Interviewer: What is the target, and where does the binder sit?

Designer: It is a stress-response A/B barrel domain-containing protein from Bacillales, or possibly one domain of it. The binder, an antibody Fv, covers a patch of helices and adjoining loops. Nothing here is measured: all structures and effects on binding are computed predictions.

Interviewer: The target sequence is: MKPTEATRHMRYEHMVFFKWKQNITRENESELVKELLCFKELIPGILDISAGHNITEEIDKIQGYTLGLRITFENQQALKGYAVHPVHQSFKEKIKGKYDNVLVMDYPIQN

The starting antibody is: VH: QVQLVQSGAEVKKPGASVKVSCKAFGYISPTSPIHWVRQAPGQGLEWVGWILFLIGKPNYAQKFQGRVTMTRDTSISTAYMELSRLRSDDTAVYYCARLLRGEGSRFIWGQGTMVTVSS VL: DIQMTQSPSSVSASVGDRVTIACRASESVLDYLNWYQQRPGKAPQLLIYAADNLKSGVPSRFSGSGSGTDFTLTINSLQPEDFATYYCQQAFYDFATFGGGTKLEIK

Here is the predicted structure of the unmutated complex.
Amino acid sequence: MKPTEATRHMRYEHMVFFKWKQNITRENESELVKELLCFKELIPGILDISAGHNITEEIDKIQGYTLGLRITFENQQALKGYAVHPVHQSFKEKIKGKYDNVLVMDYPIQN
Amino acid sequence: QVQLVQSGAEVKKPGASVKVSCKAFGYISPTSPIHWVRQAPGQGLEWVGWILFLIGKPNYAQKFQGRVTMTRDTSISTAYMELSRLRSDDTAVYYCARLLRGEGSRFIWGQGTMVTVSS
Amino acid sequence: DIQMTQSPSSVSASVGDRVTIACRASESVLDYLNWYQQRPGKAPQLLIYAADNLKSGVPSRFSGSGSGTDFTLTINSLQPEDFATYYCQQAFYDFATFGGGTKLEIK
């Protein structure tokens, strides 16, 4: 499907929440955050990135998700390129089998 | 504005090693890679690898696996490239470069370091 | 591994000519393709980024086009200072791959 001219410039938010198995430590998460933050300079089309530990006071809504990632992509093409990018895929292989679930939300940013 | 300043020219014999330094002046993001690219006389540009300042993790071109080591010292904003078991076809200008991914991914280049390998 | 193929490897042209240089990637790099100019004894200098965006300060006689795997650099009305070697470079991956270069020589 070819993007329209209007959608070629639409930015996208990519949000990912990780629910780890019990063998992932806080130190492990800190190292993963450092790797995730490097994506900005290794994968093209990332306008902004943040990652960190879940510190919500809404304890009953954590449901085991302790690490969050947010990436702002410059357009849909950048989001699609990210999906197949070797840097991203290498990270996915590194964490394979280490989580109970991963929640993903992708949405266009209305200007 | 970022400026990259490299160590001076080196003359080496086959079988030796060379270590080139690349000092960054100005702000450089700890998550930014420093790339190394070489150019033999009269030849094209050849990517050697990169190193991330934040975590010290390198990534090398397959051709150089086993002969190249990239390190950094964050306290002095300096990256290093060491190439071992030199041979005559390693004679080249070695550039460090920072890839800026903001508006247009582009390299900011160091001035280059000539490494000559001769008997 | 991704290969970047430039053609031609050299071009002889006169001042005022229109020159077109092609670059083909072995797999899609989306729009992430840069063009560099390198004069003898100097580091490469960026001309075009993201396939068709002219870097600030580069003369408008330079233009780029293409996406995916096929890209072109065009120089309209060639000038004496354009005598140099031109490289394409994919910027999609975390590593850099350069084309083999196109040497532009004055006839």

How do we refer to their residues?

Designer: H: marks the heavy chain and L: the light chain, while target residues have no prefix. Numbering runs sequentially along each chain rather than following an antibody scheme. Each mutant is compared with the working design, the best so far.

Interviewer: True or false: H:T31→H strengthens predicted binding.

Designer: False; predicted binding gets weaker, so threonine stays. Either residue at this CDR-H1 position rests against L37 and C38. With histidine, H:S32 gains contact with E41 but H:P33 loses L42, suggesting that the larger ring shifts the loop.

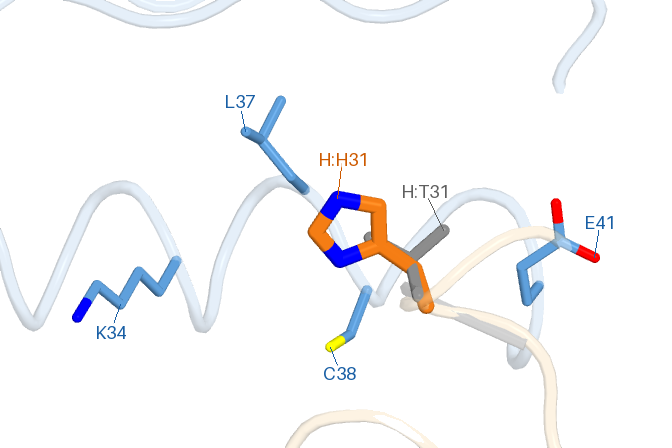
H:T31→H is shown with the old side chain gray, the new one orange, and target residues K34, L37, C38 and E41 blue. These views use one predicted model apiece and draw its polar contacts as dashes; the text goes by what most predictions agree on, which may be fewer bonds.

Interviewer: Is binding diminished in the L:L30→Y mutant?

Designer: No; it is predicted to be enhanced. Leucine in this CDR-L1 position touches Q77. Tyrosine keeps that contact and reaches G81, while L:Y32 also settles against Q77. Glycine leaves an open spot on the helix, which a flat ring probably covers well. This becomes the working design.

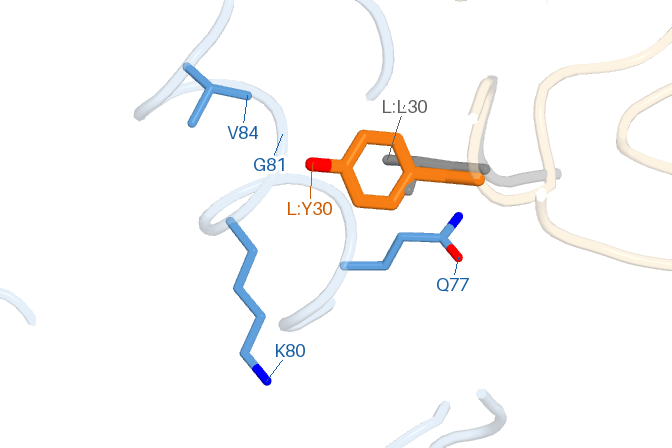
L:L30→Y is shown with target residues Q77, K80, G81 and V84.

Interviewer: Would H:R101→E be expected to raise or lower binding?

Designer: Lower it, most likely. This CDR-H3 arginine hydrogen-bonds to the backbone of E41 and L42 and lies against E41 and P44. Glutamate only grazes K40 and E41, and L:Y32 trades its Q77 contact for a hydrogen bond to E74. A carboxylate cannot donate hydrogen bonds to backbone carbonyls, which may explain the loss. Arginine stays.

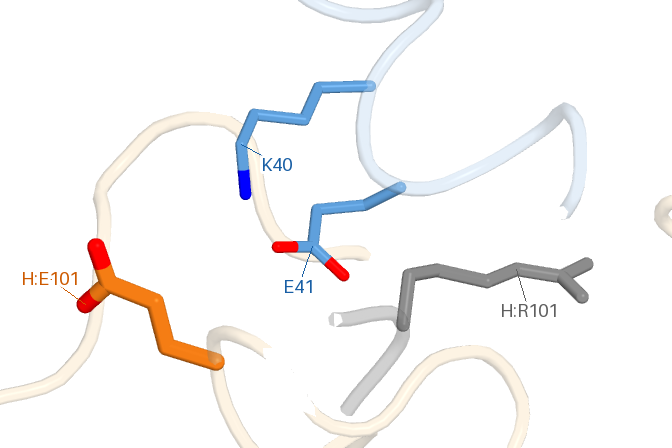
H:R101→E is shown near target K40 and E41, with the old binder laid onto the new pose.

Interviewer: True or false: H:L99→M improves predicted binding.

Designer: False; the prediction is essentially unchanged. Both side chains at this CDR-H3 position merely brush E41, so there seems little to gain or lose. Leucine stays.

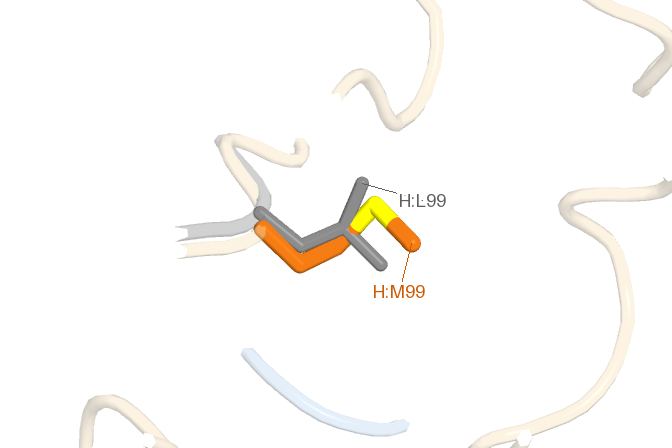
H:L99→M is shown with no target residue close enough to be drawn.

Interviewer: Does L:Y32→S diminish binding?

Designer: Yes, predicted binding is greatly diminished. Tyrosine lies against P44 and Q77, bridging a target loop and helix, and serine is probably too small to do that. The mutant cannot be placed reliably on the target, so its contacts are unknown, and it is set aside.

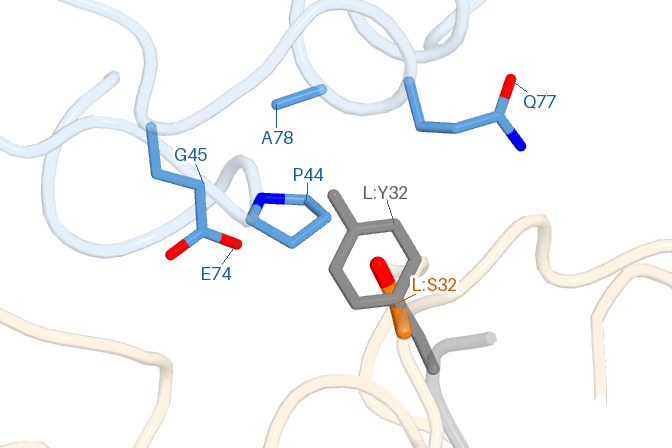
L:Y32→S is shown with target P44, G45, E74, Q77 and A78.

Interviewer: Would H:S32→H, H:L52→A and L:D94→Y together be expected to raise or lower binding?

Designer: Lower it, most likely by a lot. In the working design, H:S32 skims E41, H:L52 covers C38 and L42, and L:D94 meets L42 and V87. The mutant's position is uncertain. Losing a hydrophobic side chain while adding bulky rings could spoil the fit, but no single swap can be blamed. None is kept.

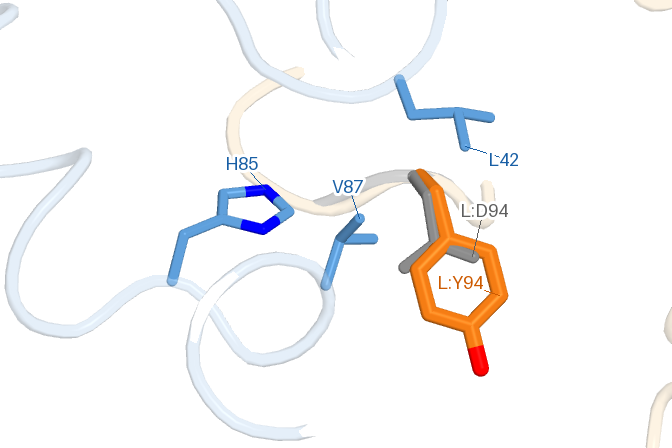
L:D94→Y is shown with target L42, H85 and V87.

Interviewer: True or false: H:W50→L makes predicted binding stronger.

Designer: False; it is predicted to weaken. The CDR-H2 tryptophan presses against L42, whereas leucine makes no lasting contact with the target. L:Y32 also loses Q77. Being hydrophobic is apparently not enough without the reach of the indole ring, and tryptophan stays.

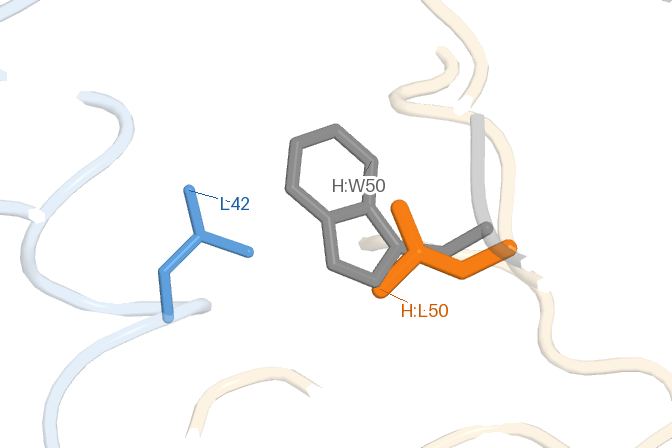
H:W50→L is shown with target L42.

Interviewer: Is binding diminished in the mutant combining H:P33→A, H:L99→M and L:Y93→F?

Designer: No; modelled binding is enhanced, and all three swaps enter the working design. H:P33 rests against E41 and L42, while alanine instead makes a backbone hydrogen bond to E41. H:M99 still only brushes E41, and L:F93 sits on P86 as tyrosine does. Elsewhere, H:R98 gains a salt bridge with E41, and H:R101 adds contact with L42 and a backbone-to-backbone hydrogen bond with G45.

Interviewer: Can one swap take the credit?

Designer: No. Alanine has the backbone NH that proline lacks, which makes it a plausible cause, and H:L99→M alone is about neutral. But neither H:P33→A nor L:Y93→F appears on its own.

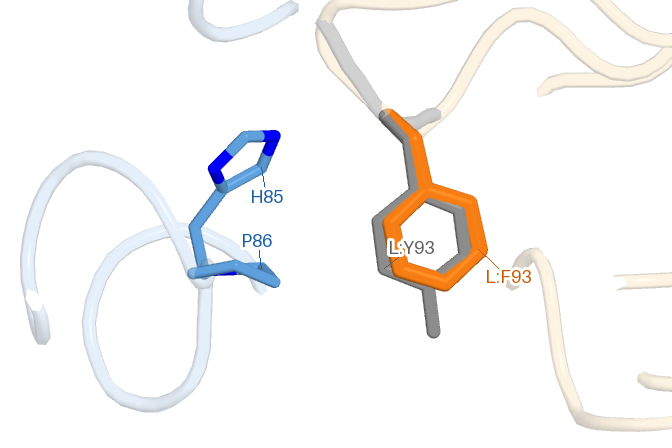
L:Y93→F is shown with target H85 and P86.

Interviewer: Relative to that working design, would H:R101→V be expected to raise or lower binding?

Designer: Lower it, most likely, and sharply. Arginine now runs along K40 through P44, hydrogen-bonding to the backbone of E41, L42 and G45. Valine reaches just K40 and E41, and new contacts from H:M99 to E41 and H:S105 to P44 do not compensate. Like glutamate, valine lacks arginine's length and side-chain donors, the likely shared problem. Arginine stays.

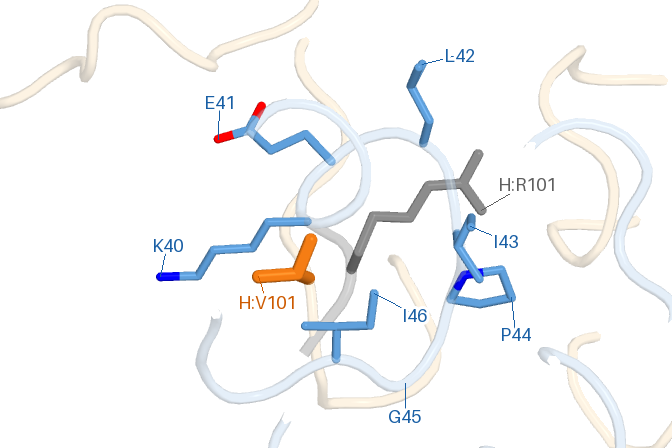
H:R101→V is shown with the target stretch from K40 to I46.

Interviewer: True or false: H:G104→H strengthens modelled binding.

Designer: False; modelled binding stays about the same. Glycine's backbone hydrogen-bonds to E74, while histidine finds no stable partner. H:R101 loses its I43 contact and G45 bond, but L:D31 gains a hydrogen bond to Q77. These changes may offset each other, though the contacts do not settle it. Glycine remains.

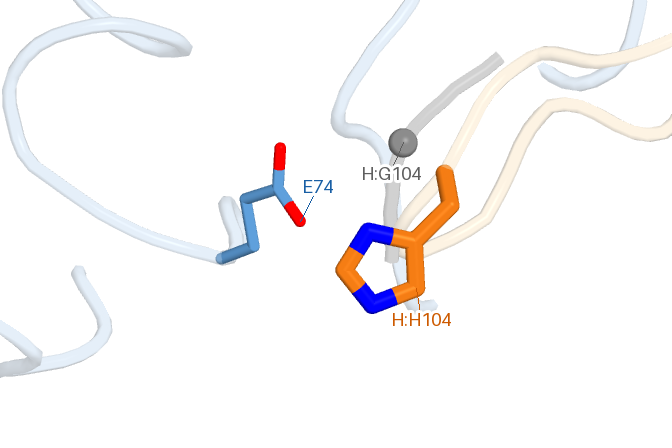
H:G104→H is shown with target E74.

Interviewer: Is binding diminished with L:F92→T?

Designer: Yes, the predicted loss is large. This CDR-L3 phenylalanine nestles among P44, G81 and H85, and its backbone hydrogen-bonds to H85. With threonine, no dependable arrangement of the complex emerges. A small polar side chain presumably cannot fill the ring's space, and the swap is dropped.

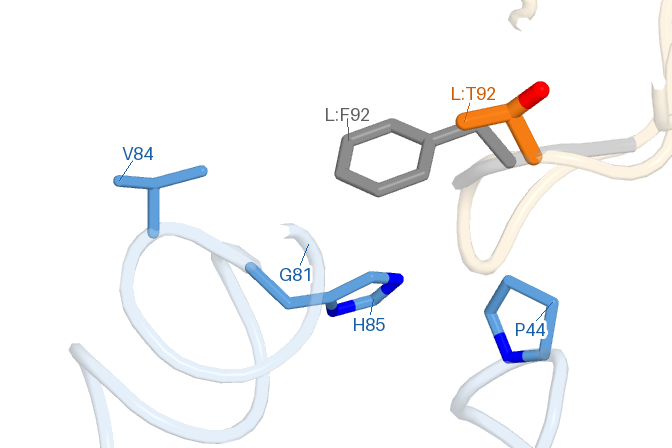
L:F92→T is shown with target P44, G81, V84 and H85.

Interviewer: Would you expect L:D52→N to raise or lower binding?

Designer: Neither; it would likely leave binding unchanged. The CDR-L2 aspartate forms a salt bridge with R8. Neutral asparagine has no persistent target contact, and H:R101 loses touch with I43. That salt bridge seems to add little, perhaps because water competes for the charges. Aspartate stays.

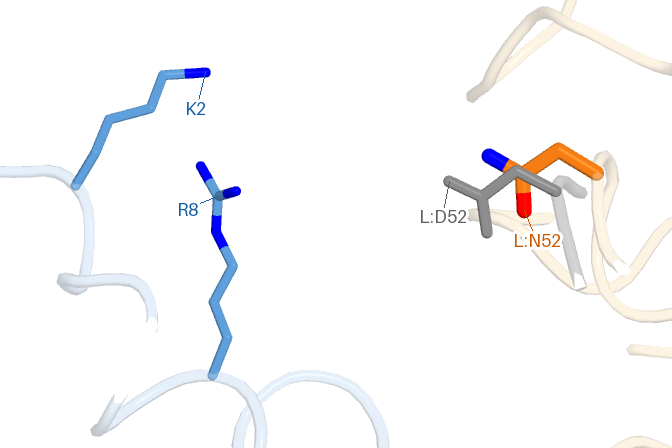
L:D52→N is shown with target K2 and R8.

Interviewer: True or false: H:R98→H strengthens predicted binding.

Designer: False; predicted binding gets weaker. Arginine forms a salt bridge with E41, which the shorter, mostly uncharged histidine hardly reaches. The H:R101 bond to G45 and the L:Y32 contact with Q77 also disappear, so this charge pair may help seat the surrounding loops. Arginine is retained.

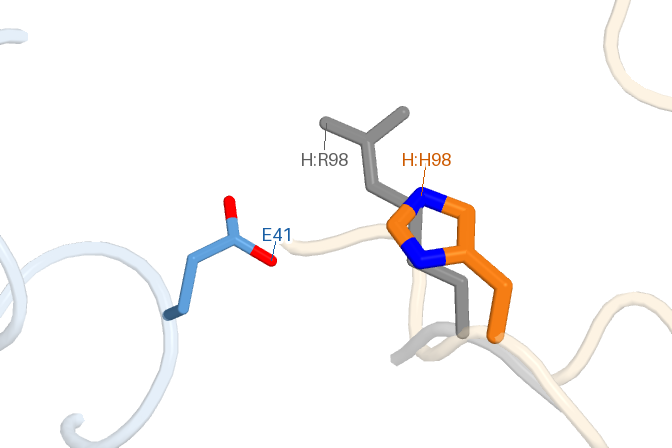
H:R98→H is shown with target E41.

Interviewer: Is binding diminished when H:T31→V, H:G104→N and L:F92→T come together?

Designer: Yes, computed binding falls steeply. Beforehand, H:T31 touches L37, H:G104 bonds to E74, and L:F92 meets P44, G81 and H85. The mutant's placement is too uncertain to assign contacts. L:F92→T alone causes a large drop and could account for this one, so the other swaps cannot be judged. None carries forward.

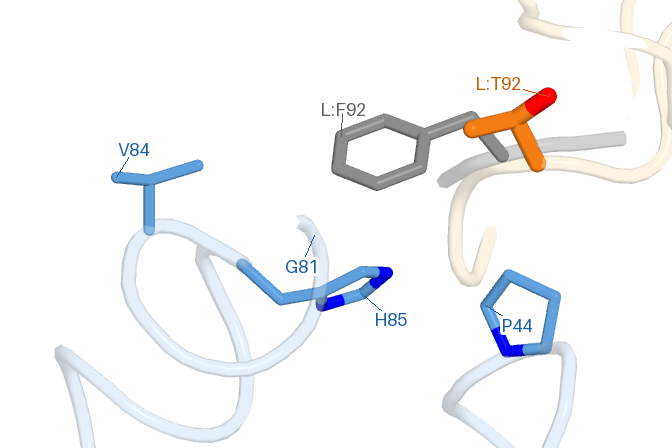
L:F92→T in the combined mutant is shown with target P44, G81, V84 and H85.

Interviewer: Would H:G102→R be expected to raise or lower binding?

Designer: Raise it, most likely. This CDR-H3 glycine only skirts I46, L47 and E74, whereas arginine lies against L47 on a target strand. No salt bridge appears, so the benefit may come from its long side chain covering the leucine. The swap joins the working design.

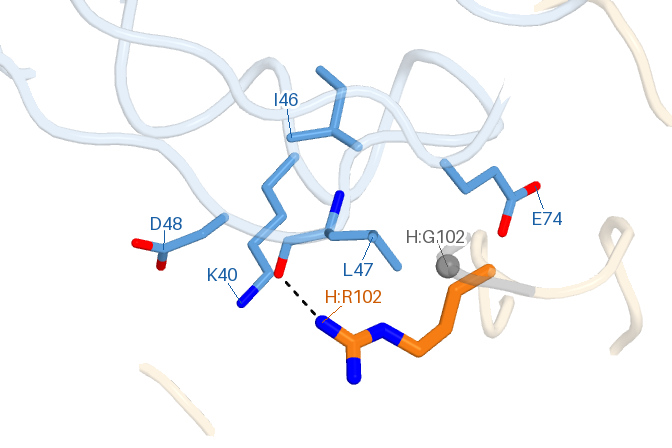
H:G102→R is shown with target K40, I46, L47, D48 and E74.

Interviewer: Which design ranks best overall?

Designer: The one carrying H:P33→A, H:L99→M, H:G102→R, L:L30→Y and L:Y93→F, which is predicted to bind far better than the start.

Its sequence is: VH: QVQLVQSGAEVKKPGASVKVSCKAFGYISPTSAIHWVRQAPGQGLEWVGWILFLIGKPNYAQKFQGRVTMTRDTSISTAYMELSRLRSDDTAVYYCARMLRREGSRFIWGQGTMVTVSS VL: DIQMTQSPSSVSASVGDRVTIACRASESVYDYLNWYQQRPGKAPQLLIYAADNLKSGVPSRFSGSGSGTDFTLTINSLQPEDFATYYCQQAFFDFATFGGGTKLEIK

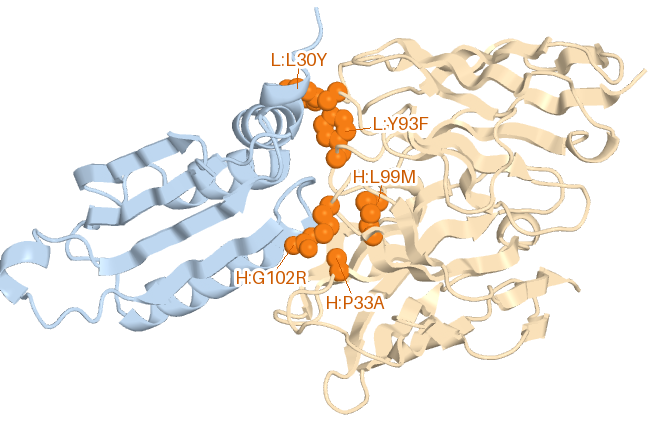
The final complex is shown with the target pale blue, the binder pale orange, and side chains that differ from the start as orange spheres.

Interviewer: What does this target want from a binder?

Designer: Along target E41 to G45, the predictions favor hydrogen-bond donors: arginine at H:101 for the backbone, arginine at H:98 for the E41 charge, and possibly a free backbone NH at H:33. They also favor arginine's reach at H:102, beside L47.

Large aromatic side chains appear to carry much of the rest: H:W50 on L42, L:Y30 over Q77 and G81, L:Y32 between P44 and Q77, and L:F92 among P44, G81 and H85.

H:99, H:104 and L:52 tolerate the single swaps tried. The predictions argue against histidine at H:31, shorter replacements for H:R98 or H:R101, and shrinking the aromatics, especially L:Y32 and L:F92.